# A nanobody against the response regulator DivK

The surface that this nanobody covers on DivK, a bacterial polar-differentiation response regulator, is formed by parts of two helices and the loops that follow them. It mixes aromatic and aliphatic side chains with charged groups and exposed backbone. All structures and binding effects described here are model predictions, and experiments might show otherwise.

Target sequence: MKGNVTKQKPCVLIVEDDKENQKYLGLILKKNYDVEFCDSSTSFFDLLAQKQYSAIIMDITLKGEKNGLELTRELKNSKVYKNIPVVALSAHVFSQDRTKALDAGVKVYLTKPVDNKTLINTLHNLVKPGVIKK

Starting nanobody: QVQLQESGGGLVQAGGSLRLSCAASGTIVSDNIMGWYRQAPGKEREFVAAILSSGYTIYADSVKGRFTISRDNAKNTVYLQMNSLKPEDTAVYYCAVNRGYGVKSGNAEYWGQGTQVTVSS

Folding the sequences together gives this model.
Amino acid sequence: MKGNVTKQKPCVLIVEDDKENQKYLGLILKKNYDVEFCDSSTSFFDLLAQKQYSAIIMDITLKGEKNGLELTRELKNSKVYKNIPVVALSAHVFSQDRTKALDAGVKVYLTKPVDNKTLINTLHNLVKPGVIKK
Amino acid sequence: QVQLQESGGGLVQAGGSLRLSCAASGTIVSDNIMGWYRQAPGKEREFVAAILSSGYTIYADSVKGRFTISRDNAKNTVYLQMNSLKPEDTAVYYCAVNRGYGVKSGNAEYWGQGTQVTVSS
């Protein structure tokens, strides 16, 4: 049996360095998801190694040594983590930014500001309740 | 069948260095999260270091700056270079193939037999 009847919420990792955006996204999602935050590229893989995440919301414009696309490429090069779906959030509206994100392995690209219903529906389509892969 | 064989342990004076090796068979080290753990007498097994398939490395705070995990994919072997050793590093050191989560808590699928490291003052 893949996945068990566990009543715990799926966990979503939100990679976002803006505290107000973290607060906003947490408020939207906490009803249906356990939400954890990552505010820097330096802690991203450390967090992945500790907890099983059902999806990642990735702010592409993350400041630091590596941006969100670089983190996504590294994630997708990992046989252990490559199947975790990544939803990109970006203030960039140009088609070339969207293409770069999809080429990096992003599953869904959403522009900021993101509508609450759109984000929730996106995650619902990517995260299947009660399924834990071995 | 996955097998992990540690080697390189021994007795060393405080401040000295050792390099541990973990030769793997039945799995490819670069496809996995590989970890080092240690257990001192009377204590719980604790995390030391891990290397993810991407090459990203994770260390316990107590060993950061002194220990380095690495791998040689051609030899299918993981290493733990231990420098500036302290008596509190004395333990049996285990190599492991981790699951994708709970790495610091020791959520491992396969374990080696262990190699003893003893650091004298």

Residues are numbered sequentially along each chain, without an antibody numbering scheme. The binder's CDR1 and CDR2 loops lie around target F45 and the stretch from S78 to Y81, while CDR3 runs along target A49 to Q52. Each step alters the template, meaning the best design so far, and is compared with it.

## CDR3 and the helix ending at target Q50

The first step, G100Q in CDR3, sharply decreases predicted affinity. The binder's glycine forms a backbone hydrogen bond with target Y81, but with glutamine the model cannot place the nanobody reliably. Glycine fits tight spaces and adopts backbone angles that other residues resist, and either property may matter here. The template keeps G100.

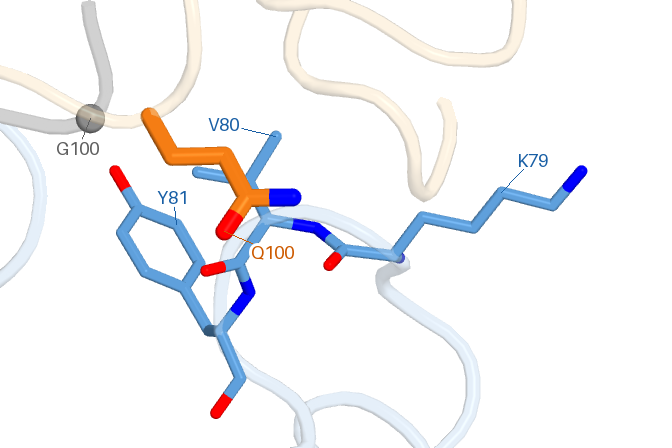
G100Q overlaid on the earlier pose beside target K79, V80 and Y81, with the old residue in gray, the new one in orange and target residues in blue. Each close-up shows one of several predicted models, with close polar atoms joined by dashes; the text follows the consensus of the predictions, so the two can differ.

K104H, further along the loop, is expected to reduce affinity. The lysine rests against target Q50, whereas the histidine variant has no dependable binding position. Histidine is shorter, stiffer and mostly uncharged at neutral pH, so it may suit this site poorly. The substitution is dropped.

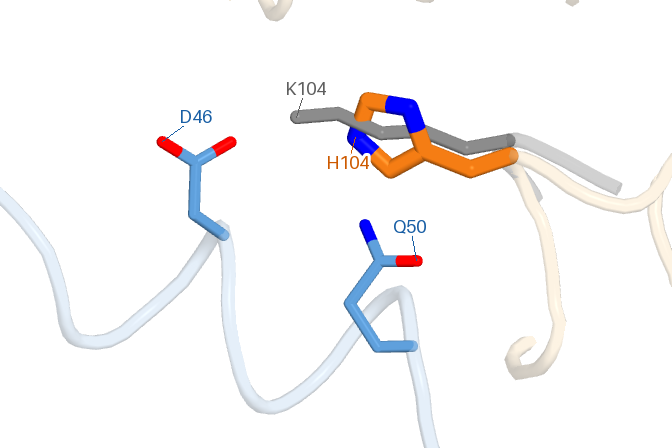
K104H near target D46 and Q50.

With K104R, the nanobody is predicted to bind more tightly. Arginine preserves the contact with target Q50 and adds a salt bridge to target D46. Its long chain ends in a broad, positively charged guanidinium group, which probably reaches the carboxylate more readily than lysine's amine does. R104 enters the template.

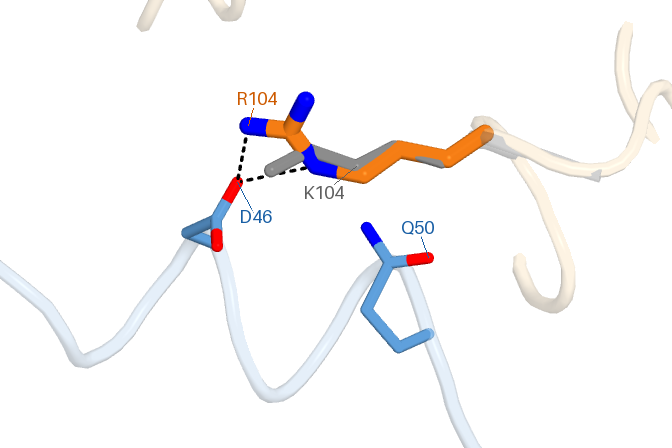
K104R with target D46 and Q50.

Next door, V103L makes computed binding go down. Valine lies against target A49 and shares a backbone-to-backbone hydrogen bond with it, while leucine holds no consistent contact with the target. Both side chains are hydrophobic, and the contacts do not reveal why the longer one loses its place in this setting. The template retains valine.

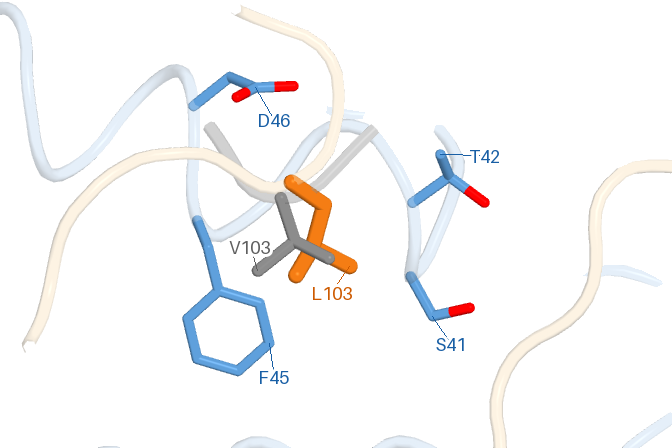
V103L with the old binder overlaid on the new pose, near target S41, T42, F45 and D46.

G100N leaves the nanobody far less likely to bind, by the model. As with glutamine, no reliable complex emerges to replace the one in which glycine bonds to target Y81. Shortening the amide side chain does not help, which suggests that the position needs glycine's small size or backbone freedom. G100 stays.

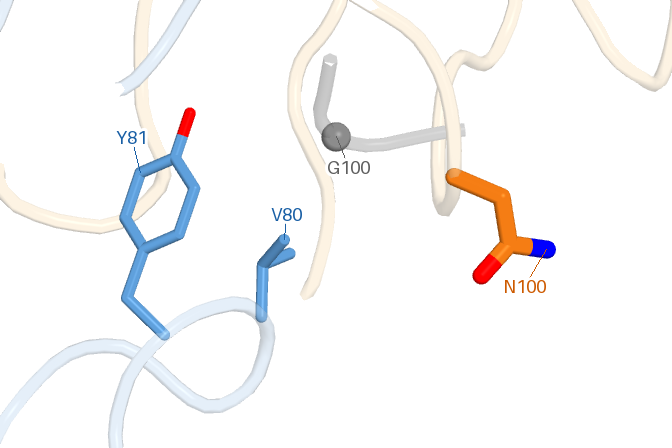
G100N overlaid on the earlier pose beside target V80 and Y81.

## CDR2 and the helix around target E74

The substitution S54N greatly increases predicted affinity. Serine only grazes target E74, but asparagine hydrogen-bonds to that residue's backbone and sits against target N77 and S78. The binder's neighbouring S53 also gains a hydrogen bond to the backbone of target K79. Carbonyl groups near the end of a helix often lack partners, and the amide plausibly supplies a donor at the right distance, settling the loop as it does so. N54 is carried forward.

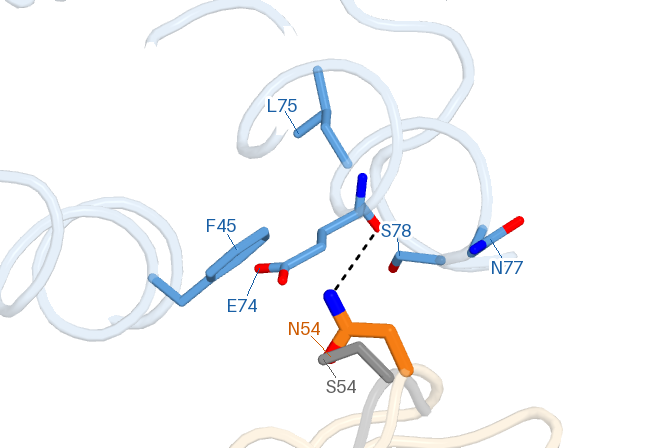
S54N among target F45, E74, L75, N77 and S78.

N54D is expected to reduce affinity severely. The model no longer settles on a bound arrangement, although aspartate has almost the same shape as asparagine. Its carboxylate cannot donate a hydrogen bond to the backbone of target E74, and it would bring negative charge close to that acidic residue. Either could account for the loss, and the template keeps asparagine.

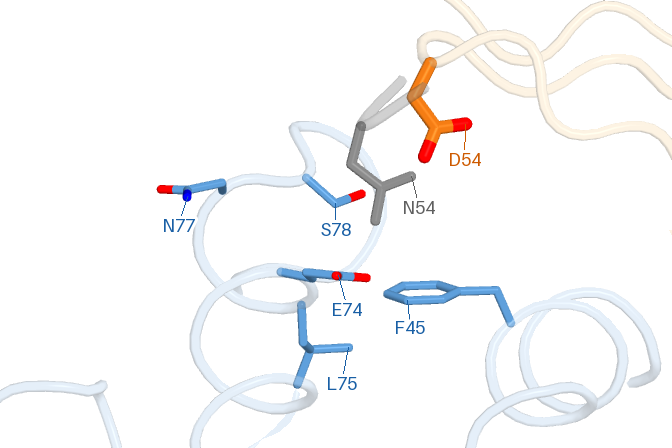
N54D among target F45, E74, L75, N77 and S78.

## The tip and base of CDR3

The next step combines Y101S, G102H and R104N, and computed binding goes down steeply. In the template, Y101 leans on target K51 and Q52, G102 pairs its backbone with those of target A49 and Q50, and R104 engages target D46 and Q50. The variant cannot be positioned with confidence. It removes an aromatic ring, a flexible glycine and a positive charge at once, so the loss cannot be assigned to any one substitution. None is kept.

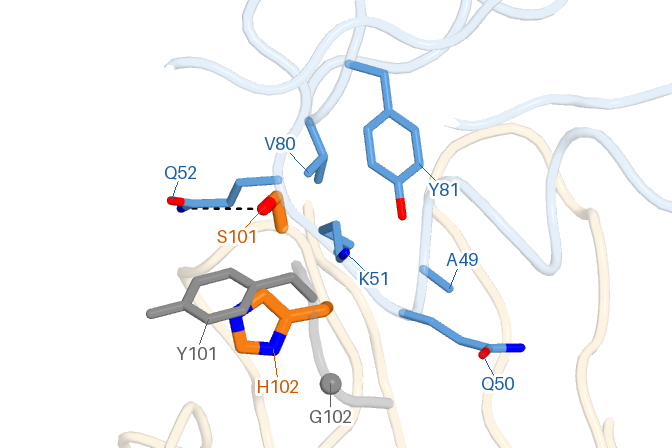
Y101S and G102H near target A49, Q50, K51, Q52, V80 and Y81.

With N98F, the nanobody is predicted to bind more weakly. Neither residue makes a lasting contact with the target, yet binder I33 loses touch with target Y81, and binder N54 with target N77. The effect therefore seems indirect, perhaps because the bulky ring shifts the loops around it. N98 remains.

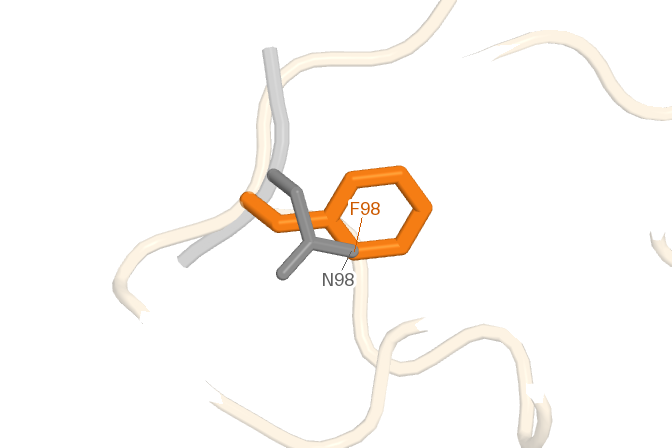
N98F, with no target residue close enough to be drawn.

## Around target F45 and the loop from S78 to Y81

Y56I in CDR2 is expected to enhance affinity. Tyrosine contacts target F45 and hydrogen-bonds to the backbone of target T42, while isoleucine keeps only the F45 contact. The contact changes alone do not explain the gain, though a compact hydrophobic side chain may fit the phenyl ring more comfortably. The hydrogen bond appears dispensable, and I56 joins the template.

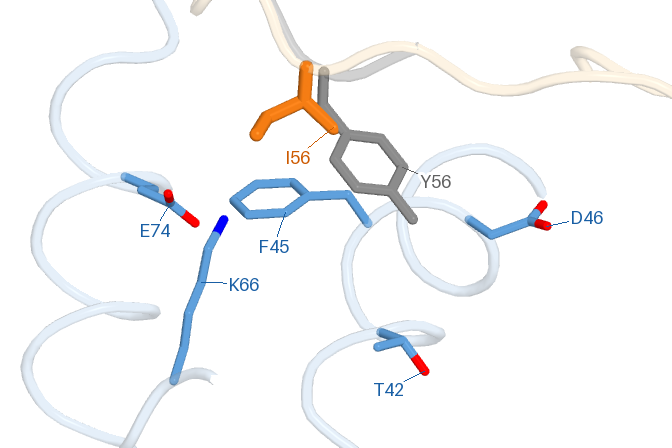
Y56I with target T42, F45, D46, K66 and E74.

When I33V, S53D and V103L are made together, predicted affinity increases. Binder V33 covers target V80 and Y81 just as isoleucine does. Like serine, D53 hydrogen-bonds to target S78 and the backbone of K79, but it also bonds to the backbone of V80 and fits against S78 and V80. A carboxylate is well suited to accepting hydrogen bonds from a loop's backbone NH groups.

Binder L103 now reproduces valine's contacts with target A49 and Q50, so its earlier unfavorable result seems to depend on the surrounding sequence. The new contacts belong to D53, but no variant isolates its contribution. All three substitutions are carried forward.

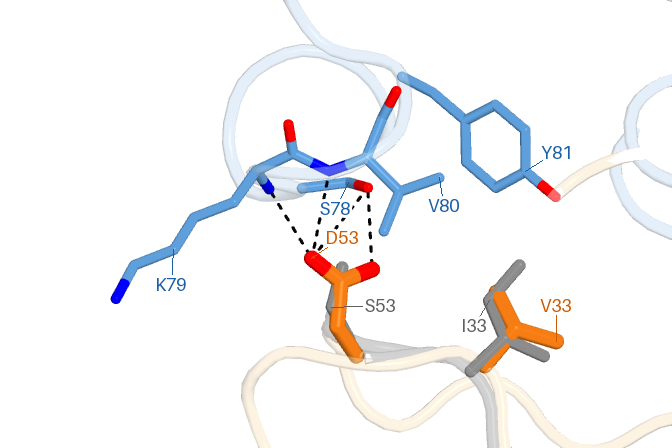
S53D and I33V beside target S78, K79, V80 and Y81.

N54W makes the nanobody less likely to bind, by the model. Tryptophan touches target F45, E74, S78 and Y81 and forms a hydrogen bond to E74, but it gives up asparagine's bond to the E74 backbone and its contact with N77. A broader footprint apparently does not compensate for a small, well-placed donor. The template keeps N54.

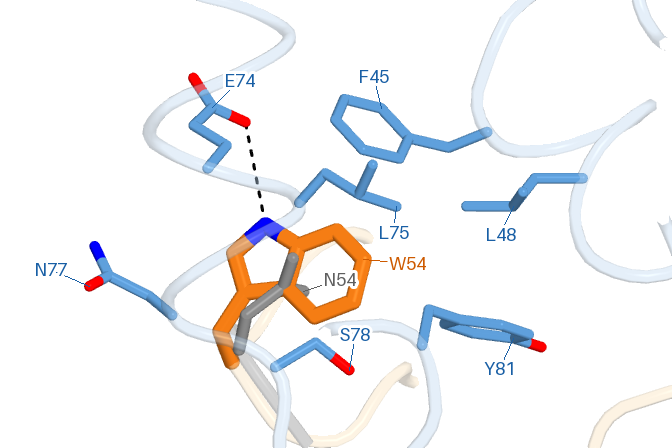
N54W among target F45, L48, E74, L75, N77, S78 and Y81.

## Where CDR2 and CDR3 meet the target backbone

The combination of D53E, Y101F and L103G is predicted to bind much more weakly. The model finds no convincing placement for it. Glutamate extends the carboxylate that fits the target's S78 to V80 loop, phenylalanine removes the hydroxyl from the ring beside target K51 and Q52, and glycine removes the side chain covering target A49. Any of these could contribute, and all are discarded.

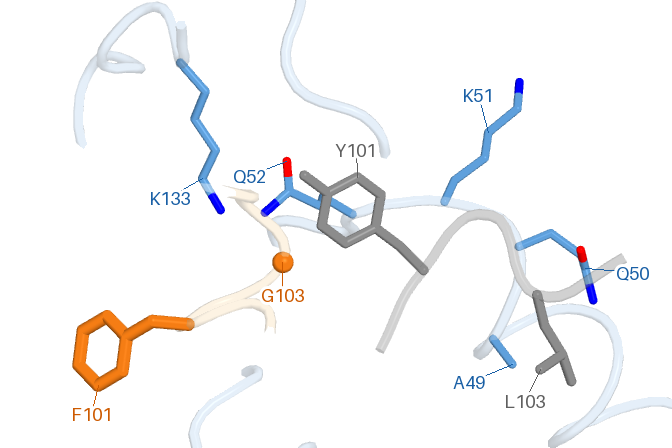
Y101F and L103G overlaid on the earlier pose near target A49, Q50, K51, Q52 and K133.

G102S causes a large decrease in predicted affinity. Serine keeps the backbone hydrogen bond with target A49 but loses the one with Q50. Binder L103 also loses its bond to target Q50, R104 its salt bridge to target D46, and V33 its contact with target Y81. Binder Y101 gains a backbone bond with target K51, along with a hydrogen bond and contact at target V80, but these do not offset the losses. Even a small side chain seems to rearrange CDR3, so G102 is retained.

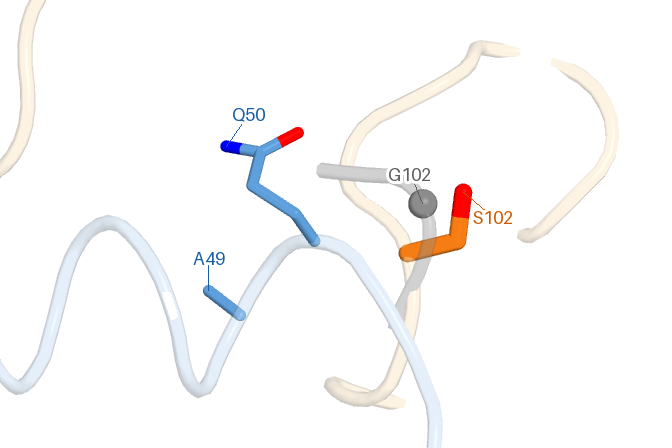
G102S beside target A49 and Q50.

With D53T, computed binding goes down sharply. Aspartate is hydrogen-bonded to target S78 and the backbone of K79 and V80, whereas the threonine variant yields no trustworthy complex. Loss of charge is unlikely to be the whole reason, since neutral serine supports a bound structure in earlier templates. Threonine's extra methyl group may crowd this close fit. D53 stays.

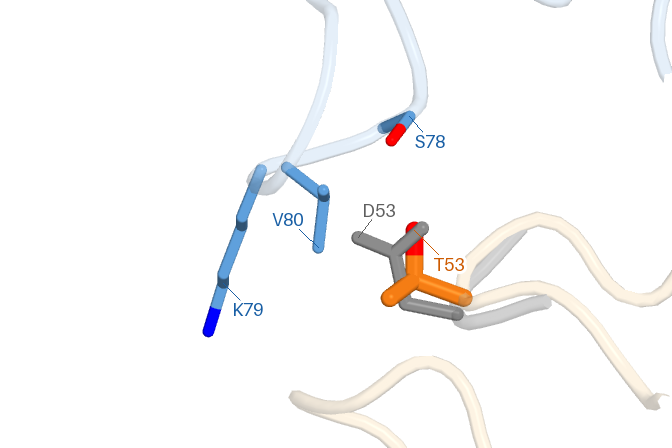
D53T overlaid on the earlier pose beside target S78, K79 and V80.

## What the DivK surface asks of a binder

The best design overall carries I33V, S53D, S54N, Y56I, V103L and K104R. It is predicted to bind far more tightly than the starting nanobody, and its interface is modelled with confidence.

Final nanobody: QVQLQESGGGLVQAGGSLRLSCAASGTIVSDNVMGWYRQAPGKEREFVAAILDNGITIYADSVKGRFTISRDNAKNTVYLQMNSLKPEDTAVYYCAVNRGYGLRSGNAEYWGQGTQVTVSS

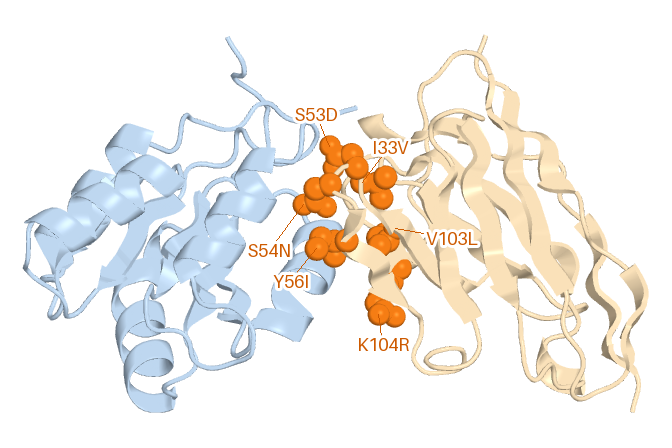
The whole final complex, with the target in pale blue, the binder in pale orange and side chains that differ from the start as orange spheres.

The predictions favor small polar side chains in CDR2 that meet exposed target backbone: asparagine at binder position 54 for target E74, and aspartate or serine at 53 for the target's S78 to V80 loop. Aliphatic residues cover the hydrophobic patches, with binder L52 and I56 on target F45 and binder V33 on target V80 and Y81. Binder D31 pairs with target K79 and binder I58 touches target D46, though neither is varied here.

In CDR3, the model prefers glycine at 100 and 102, where the backbone itself makes the hydrogen bonds, and arginine at 104 to reach target D46. Binder Y101 lies against target K51 and Q52 but is never changed alone. Valine or leucine at 103 can cover target A49, with leucine depending on context.

The predictions argue against adding side chains at either glycine, and against threonine at 53, aspartate or tryptophan at 54, phenylalanine at 98 and histidine at 104. On this surface, they favor well-placed hydrogen bonds and an undisturbed loop shape over added bulk.